# Varying a nanobody against a putative *Modestobacter roseus* enzyme

The nanobody in this study covered a patch of strands and loops where exposed hydrophobic side chains lay beside several glutamates. The patch belonged to a putative enzyme related to lactoylglutathione lyase, from *Modestobacter roseus*. All structures and effects came from computation, and none from experiment.

Target sequence: MPTILPMLLTADPERLRDFYVGALGAAEVERTSPEEAGEPPSFLSVRFDDSALGFIRESDPPAGNRTLLSIDVADVDALLDAVRAHGGAVTGGPTDMARGVRVAHVTDPDGNPVNLQCPVRH

Starting nanobody: QVQLQESGGGLVQPGGSLRLSCAASGSIGLIIEMGWYRQVPGKERELVATIMLFGSTRFADSARGRFTISRGNAKNTVYLQMNNLKPEDTAVYYCWSLGVGLRATVTWGQGTQVTVSS

Predicted complex (target, then binder):
Amino acid sequence: MPTILPMLLTADPERLRDFYVGALGAAEVERTSPEEAGEPPSFLSVRFDDSALGFIRESDPPAGNRTLLSIDVADVDALLDAVRAHGGAVTGGPTDMARGVRVAHVTDPDGNPVNLQCPVRH
Amino acid sequence: QVQLQESGGGLVQPGGSLRLSCAASGSIGLIIEMGWYRQVPGKERELVATIMLFGSTRFADSARGRFTISRGNAKNTVYLQMNNLKPEDTAVYYCWSLGVGLRATVTWGQGTQVTVSS
Repeated sequence: MPTILPMLLTADPERLRDFYVGALGAAEVERTSPEEAGEPPSFLSVRFDDSALGFIRESDPPAGNRTLLSIDVADVDALLDAVRAHGGAVTGGPTDMARGVRVAHVTDPDGNPVNLQCPVRH
Repeated sequence: QVQLQESGGGLVQPGGSLRLSCAASGSIGLIIEMGWYRQVPGKERELVATIMLFGSTRFADSARGRFTISRGNAKNTVYLQMNNLKPEDTAVYYCWSLGVGLRATVTWGQGTQVTVSS
């Protein structure tokens, strides 16, 4: 069965890791650096349950917002203060949508768009 | 698994130049970084230069300005051009690669000797 691992190009993999772990509840899985002390990692990955997201260091990453990560979370509203505290921004919502879904649109510290969604609470 | 084959080492006079090559084969994943470390006997390996998949580079201070690193043709190949060589550059030079796939994997070459002496 084919699988997918999205990888984000970033000048600062650790800053993105801090956002996805600290604000969105991912867990770091893997980190690889050149062996010289003090060098930033070339690769980090995090995991949301059975899904993974990678970060590849690139000092001048290409611009692009043609991909939207959509992350199912337990409670959209509960994450938004942490989104802001970890260098992200809330750009839309939170709001209830049709079909019983609550959404917020955020950005990570690189400005990558991220959709957060959960079931509407009653 | 990745296998790395180095070439281009040898003996050169101070002020001279050498070009090291390294070709990767047998990759299961994407090689996102390749480069070179060196080791003088009795010392720890030290970074010389690396290049990322999209062209970002890292250089040790001792190499900056004298060495350049580049990628070759369609095969995952990296080159280190070493100019204005000094006796202090004498070392075994190791190719290094980082691949990502199911997991991240670091691979080392077997090393090629560079000797700078009159």

Numbering is sequential along each chain and follows no antibody scheme. Each variant was built on, and compared with, the best design so far, called the baseline. Replaced residues are always the binder's, and the residues they touched are the target's.

## 1. Position 103

The first variant had leucine in place of Arg103, a CDR3 residue that only grazed Glu30. With leucine present, the binder was predicted to outbind the starting design, and it became the baseline.

Leu103 merely brushed Val29 and Glu30, but the binder's Leu102 gained contact with Val29 and a backbone hydrogen bond to Ser45. Other CDR3 contacts shifted or disappeared, so the benefit may have come from resettling the loop.

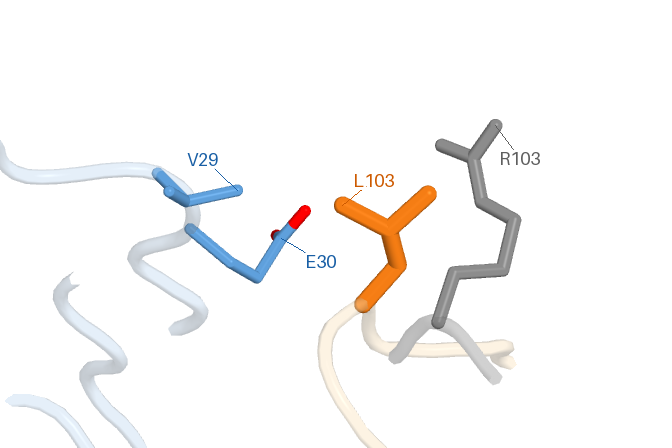
Leucine in place of Arg103 near Val29 and Glu30, with the old side chain gray, the new one orange and target residues blue. Dashes in these pictures mark polar contacts in a single prediction; the text counts only contacts that most of the models share.

## 2. Positions 54, 98 and 102

Leucine went in place of Phe54, which lay against Leu9 and Glu58; isoleucine in place of Leu98, which touched Thr32; and arginine in place of Leu102, which met Val29 and Ser45. In the model, this variant associated about as readily as the baseline, which was retained.

Leu54 added Pro62 and a backbone hydrogen bond to Glu58, while Ile98 and Arg102 made little or no contact. Gains and losses possibly cancelled.

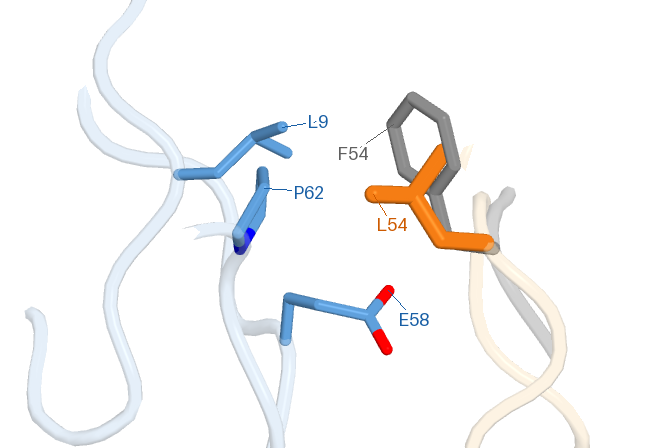
Leucine in place of Phe54, with Leu9, Glu58 and Pro62.

## 3. Positions 32, 56 and 101

Proline went in place of Ile32, which rested on Phe43 and Ile56, and aspartate in place of both Ser56, hydrogen-bonded to Glu58 and Ser59, and Gly101, which skimmed Leu5, Met7 and Phe43. Far weaker binding was expected, and the variant was dropped.

No reliable bound arrangement emerged. Proline could have distorted CDR1, and either aspartate could have suited its acidic or hydrophobic surroundings poorly.

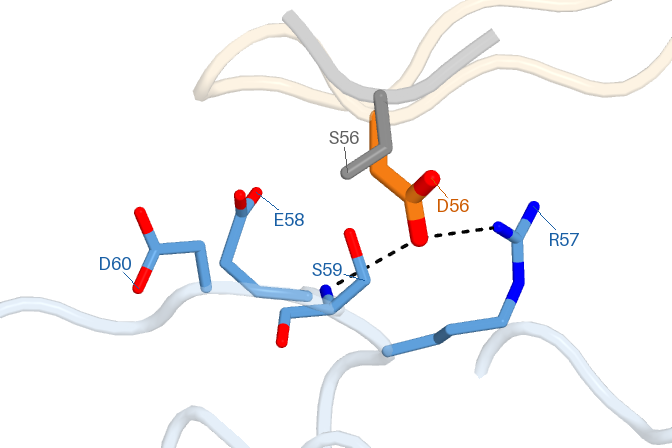
Aspartate in place of Ser56, with Arg57, Glu58, Ser59 and Asp60.

## 4. Positions 98, 102 and 103

Here phenylalanine was examined in place of Leu98, beside Thr32, with glycine in place of Leu102 and serine in place of Leu103, both near Val29. Predicted binding was greatly diminished, so the baseline stood.

The complex could not be placed with confidence. Added bulk at 98, a looser CDR3, or both might have been responsible.

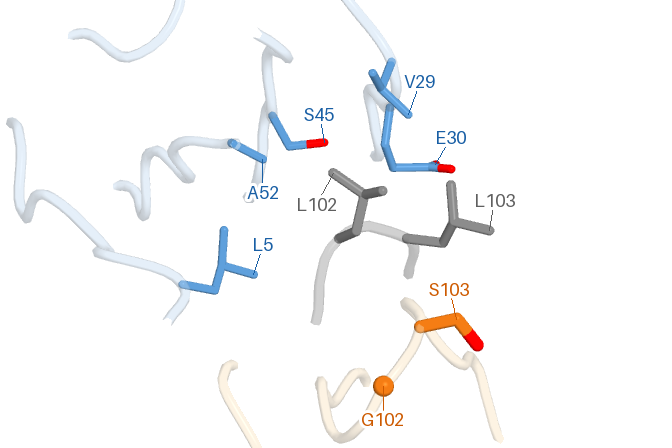
Glycine in place of Leu102 and serine in place of Leu103, laid onto the baseline's pose near Val29, Glu30 and Ser45.

## 5. Positions 52, 55 and 103

Phenylalanine went in place of Met52, which lay on Ser42 and Arg57; tryptophan in place of Gly55, just touching Glu58; and arginine in place of Leu103, near Val29 and Glu30. With these in place, the modelled binder fell far below the baseline and was discarded.

Its position was unresolved. The starting design had docked with Arg103, so crowding by the two CDR2 rings seemed the likelier cause.

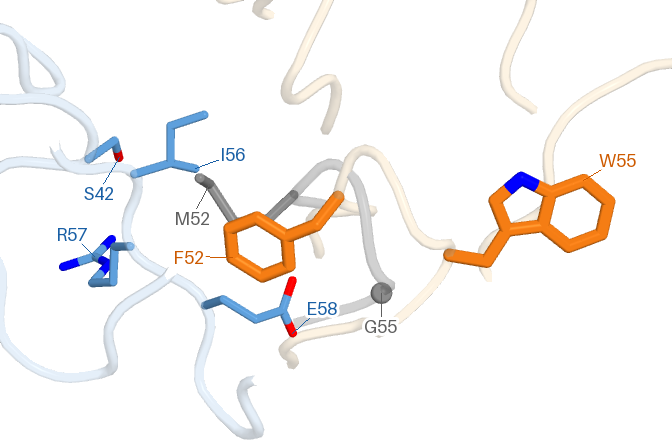
Phenylalanine in place of Met52 and tryptophan in place of Gly55, with Ser42, Ile56, Arg57 and Glu58.

## 6. Positions 102, 103 and 106

Glycine in place of Leu102 and serine in place of Leu103, both near Val29, were joined by serine in place of Val106, which had no lasting contact. This variant was predicted to associate less readily than the baseline and was set aside.

Contacts with Val29 and Ser45 vanished, as did the salt bridge from the binder's Arg58 to Glu39. Since this variant still docked, Phe98 probably contributed to the larger loss in variant 4.

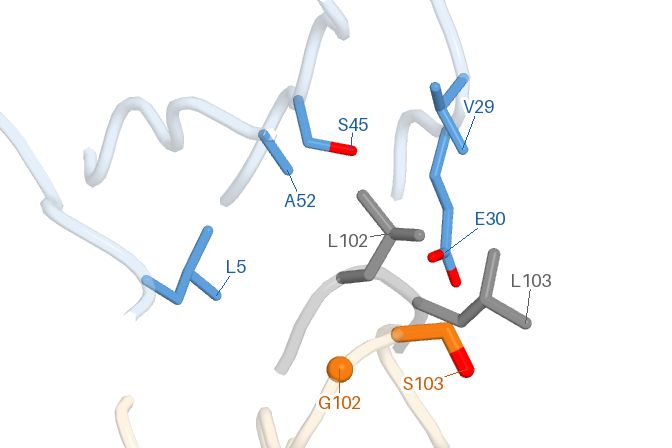
Glycine in place of Leu102 and serine in place of Leu103, with Leu5, Val29, Glu30 and Ser45.

## 7. Positions 52, 98 and 104

Glutamine went in place of Met52, on Ser42 and Arg57, and isoleucine in place of both Leu98, on Thr32, and Ala104, on Glu30 and Thr32. Much weaker binding was expected, leaving the baseline unchanged.

No dependable complex appeared. Variant 2 had accommodated Ile98, which cast suspicion on polarity at 52 or bulk at 104.

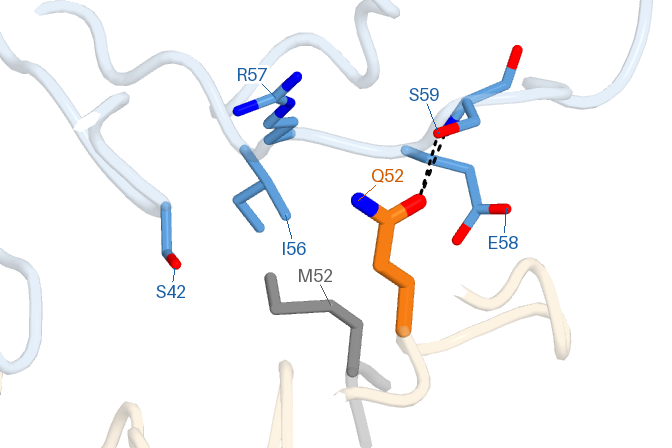
Glutamine in place of Met52, with Ser42, Arg57 and Glu58.

## 8. Positions 30, 100 and 101

This variant examined lysine in place of Leu30, which grazed Ile56; leucine in place of Val100, which rested on Phe43; and phenylalanine in place of Gly101, near Leu5, Met7 and Phe43. Computed binding dropped sharply, and none was kept.

The model found no convincing placement. Larger side chains may not have fitted around Phe43, though no replacement was isolated.

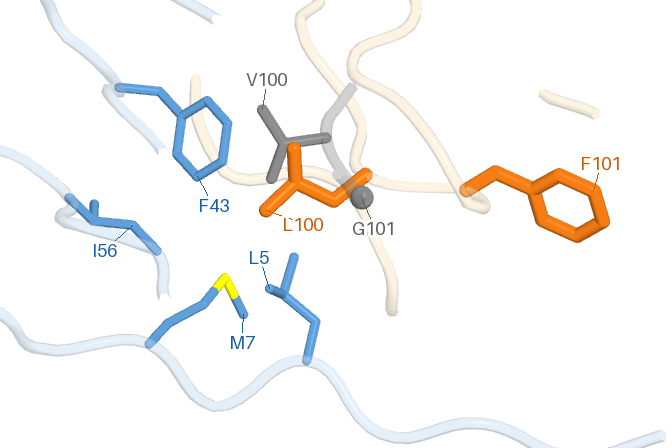
Leucine in place of Val100 and phenylalanine in place of Gly101, with Leu5, Met7, Phe43 and Ile56.

## 9. Position 56

Lysine went in place of Ser56, the hydrogen-bond partner of Glu58 and Ser59. With lysine present, the binder was predicted to underperform the baseline badly and was rejected.

It had no well-defined docking position, despite putting positive charge near acidic residues. As neither lysine here nor aspartate in variant 3 had fared well, the site probably favored a small, neutral hydroxyl.

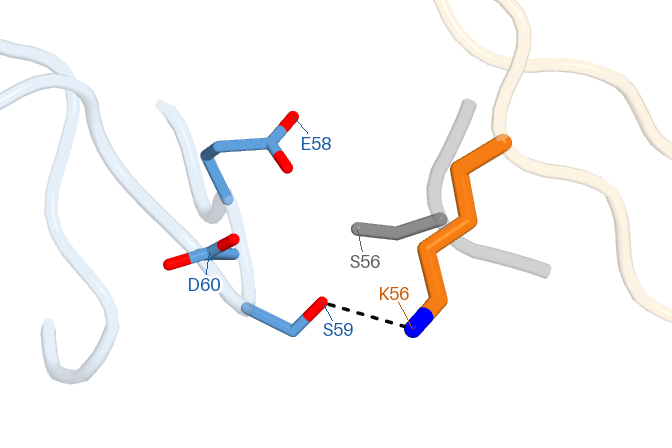
Lysine in place of Ser56, with Glu58, Ser59 and Asp60.

## 10. Position 52

Arginine went in place of Met52, which lay against Ser42 and Arg57. The modelled variant associated far less readily than the baseline, which remained.

Again no trustworthy complex formed. A long cation beside the target's Arg57 plausibly brought both repulsion and crowding, whereas methionine was slim and neutral.

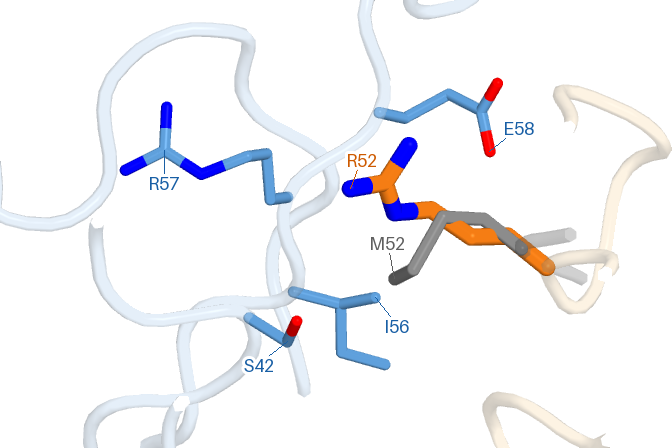
Arginine in place of Met52, with Ser42, Ile56, Arg57 and Glu58.

## 11. Positions 32, 58 and 104

Leucine went in place of Ile32, on Phe43 and Ile56, and proline in place of Ala104, on Glu30 and Thr32. Tyrosine went in place of Arg58, which touched Pro34, hydrogen-bonded to the Pro40 backbone and paired with Glu39. Far weaker binding was expected, and the variant was abandoned.

Its placement was uncertain. Tyrosine could not supply the salt bridge, but the other replacements may also have mattered.

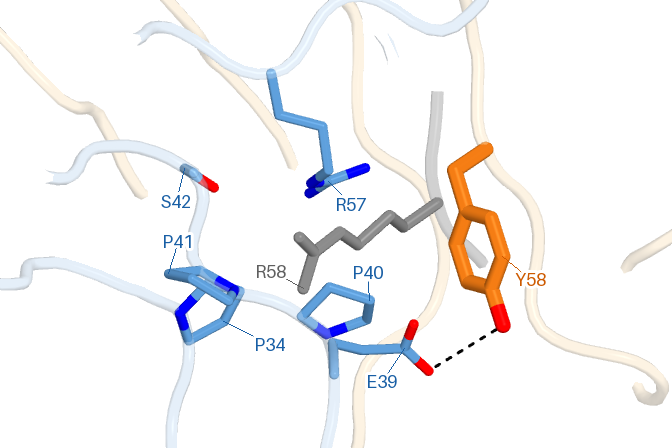
Tyrosine in place of Arg58, with Pro34, Glu39, Pro40 and Arg57.

## 12. Positions 33, 54 and 103

Here histidine was examined in place of Glu33, hydrogen-bonded to Ser42; methionine in place of Phe54, on Leu9 and Glu58; and tyrosine in place of Leu103, near Val29 and Glu30. Predicted binding was enhanced, and this variant became the baseline.

His33 kept the Ser42 bond, lay against Arg57 and hydrogen-bonded to its backbone. Binder residues 53 to 55 gained backbone hydrogen bonds to Glu58, while Tyr103 hardly touched the target. A closer fit along Arg57 and Glu58 was the likely benefit.

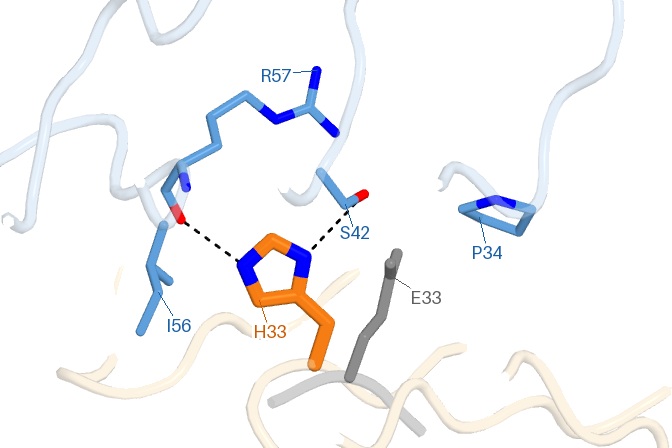
Histidine in place of Glu33, with Pro34, Ser42, Ile56 and Arg57.

## 13. Positions 96, 98 and 102

Valine went in place of Trp96, which lay on Pro34; isoleucine in place of Leu98, on Thr32 and Ser42; and arginine in place of Leu102, by now without a lasting contact. With these in place, the binder was predicted to outbind the baseline and succeeded it.

Val96 only skimmed Pro34, Ile98 settled against it, and Arg102 stayed free. The binder's framework reached Glu35 through an Arg45 salt bridge and a Trp108 contact. Removing the large ring may have made room for this target loop, although the three replacements were not separated.

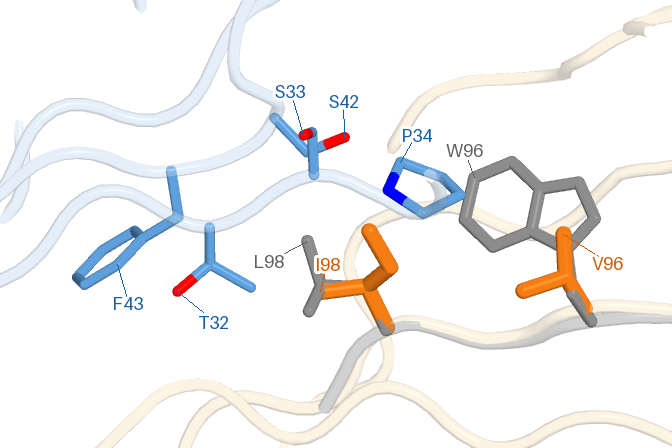
Isoleucine in place of Leu98 and valine in place of Trp96, with Thr32, Pro34 and Ser42.

## 14. Position 54

Leucine went in place of Met54, which touched Leu9, Glu58 and Pro62. The modelled variant associated about as readily as the baseline, so methionine stayed.

Leucine preserved those contacts and the backbone hydrogen bond to Glu58, suggesting that either medium-sized hydrophobic side chain sufficed.

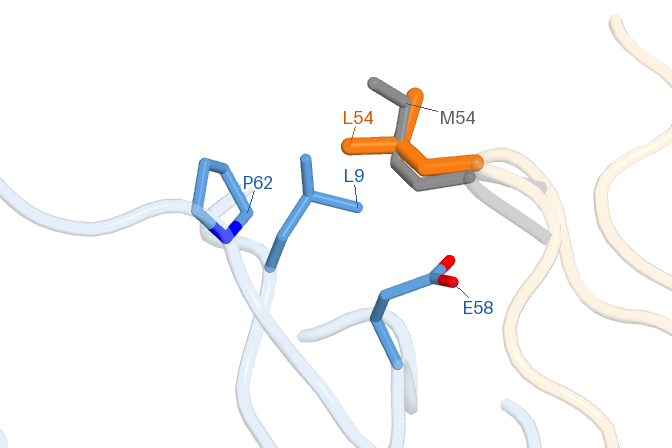
Leucine in place of Met54, with Leu9, Glu58 and Pro62.

## 15. Position 33

Glutamate returned in place of His33, which engaged Ser42 and Arg57. This variant was expected to bind more weakly, and histidine was retained.

Glu33 kept the Ser42 bond and formed a salt bridge with Arg57, but lost the bond to its backbone. The binder's Arg45 also lost Glu35, and its Leu53 lost Glu58. Histidine's fit apparently outweighed the charge pair, supporting a role for it in variant 12.

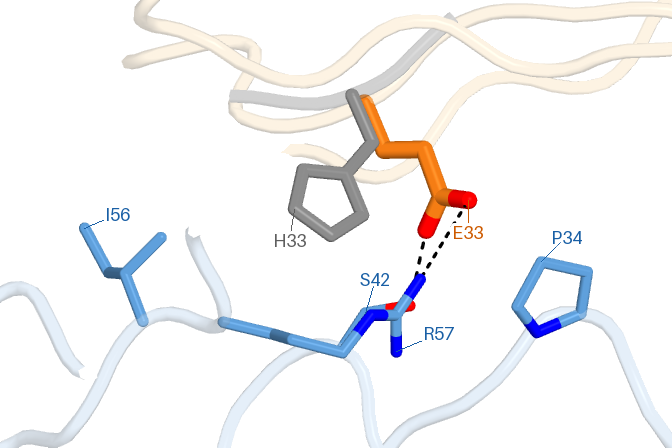
Glutamate in place of His33, with Pro34, Ser42, Ile56 and Arg57.

## 16. Positions 32, 33 and 54

This variant examined glutamine in place of Ile32, on Phe43 and Ile56; threonine in place of His33, on Ser42 and Arg57; and tryptophan in place of Met54, on Leu9, Glu58 and Pro62. Predicted binding was severely diminished, and the baseline held.

No credible docking emerged. Lost hydrophobic contact, lost histidine bonds and excess bulk were all possible causes.

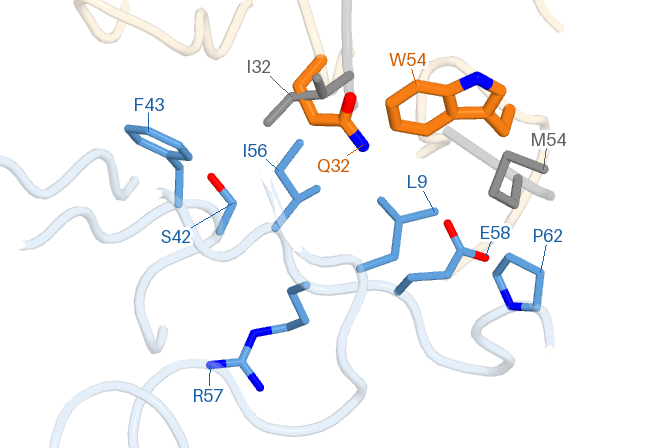
Tryptophan in place of Met54 and glutamine in place of Ile32, with Leu9, Phe43, Ile56 and Glu58.

## 17. Position 103

Leucine went in place of Tyr103, which brushed Glu30. With leucine restored, the modelled binder roughly matched the baseline, and tyrosine stayed.

Leu103 touched Glu30 more fully without evident benefit, so tyrosine had probably contributed little to variant 12.

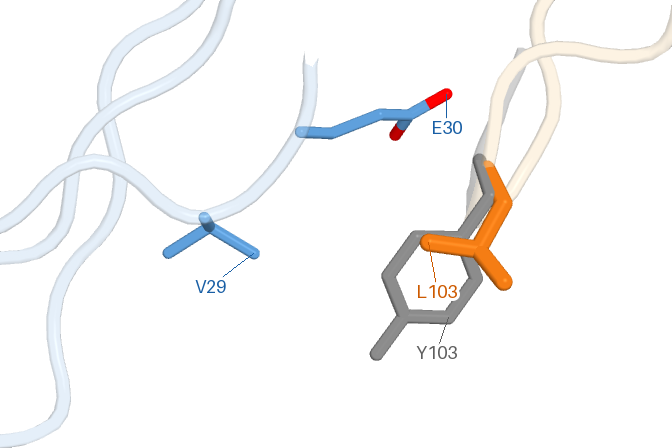
Leucine in place of Tyr103, with Val29 and Glu30.

## 18. Position 99

Serine went in place of Gly99, which had no lasting target contact. This variant was predicted to associate about as readily as the baseline and was not adopted.

Serine also stayed clear of the target, probably explaining the tolerance, although the binder's Ile98 gained contact with Ser42.

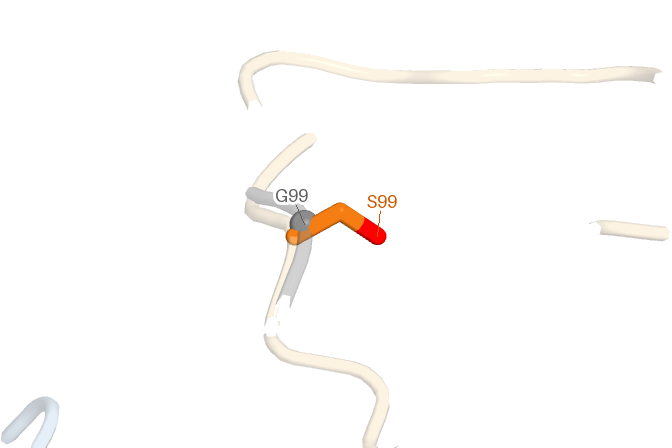
Serine in place of Gly99, with no target residue close enough to draw.

## 19. Position 52

Tryptophan went in place of Met52, which now lay along Arg57, Glu58 and Ser59. Far weaker binding was expected, so methionine remained.

Tryptophan touched the same residues, but the binder's Gly55 lost its bond to Glu58, its Arg45 lost Glu35, and its Ser56 traded the Ser59 backbone for that residue's side chain. The ring probably nudged the binder out of register.

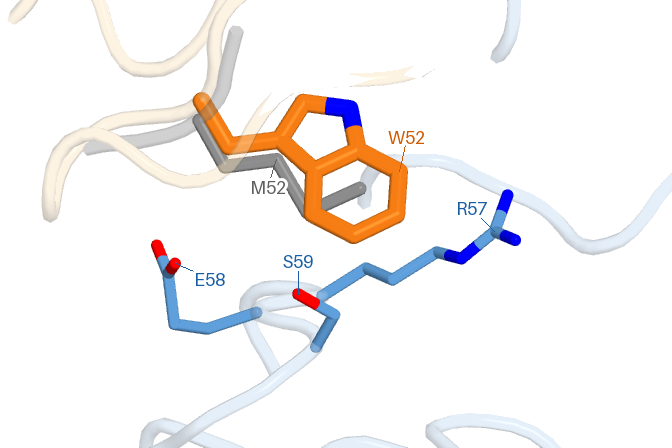
Tryptophan in place of Met52, with Arg57, Glu58 and Ser59.

## The best design and what the target favored

Variant 13 was best overall, differing from the start by His33, Met54, Val96, Ile98, Arg102 and Tyr103. It was predicted to bind far better than the start, with moderate confidence in its interface.

Final nanobody: QVQLQESGGGLVQPGGSLRLSCAASGSIGLIIHMGWYRQVPGKERELVATIMLMGSTRFADSARGRFTISRGNAKNTVYLQMNNLKPEDTAVYYCVSIGVGRYATVTWGQGTQVTVSS

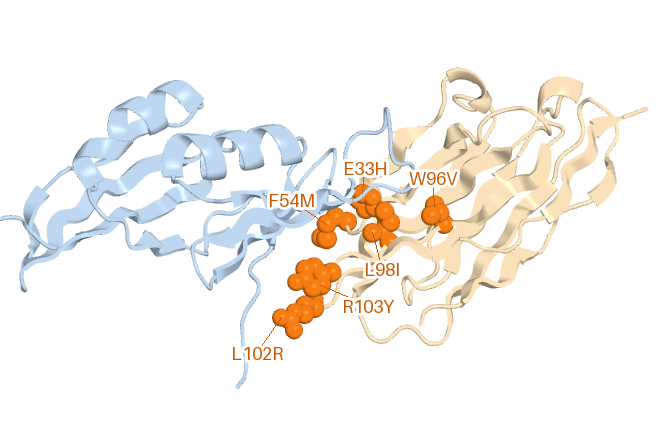
The final complex, with the target pale blue, the binder pale orange and side chains that differ from the start as orange spheres.

The predictions favored a close fit along the target's Arg57 to Asp60. On the binder, that meant histidine at 33, slim and neutral methionine at 52, methionine or leucine at 54, and small, hydrogen-bonding serine at 56, with the CDR2 backbone bonded to Glu58.

Elsewhere, the binder's Ile32 and Val100 covered the target's Phe43, and its Arg58 paired with Glu39, though none was tested alone. Valine at 96 with isoleucine at 98 accompanied framework contacts to the target's Glu35. Position 103 accepted leucine or tyrosine, and 99 glycine or serine.

The predictions argued against bulk or positive charge at 52, lysine at 56, glutamate at 33 and, less certainly, shrinking 102 and 103 together. On this surface, an opposite charge nearby appeared less valuable than a side chain that fitted.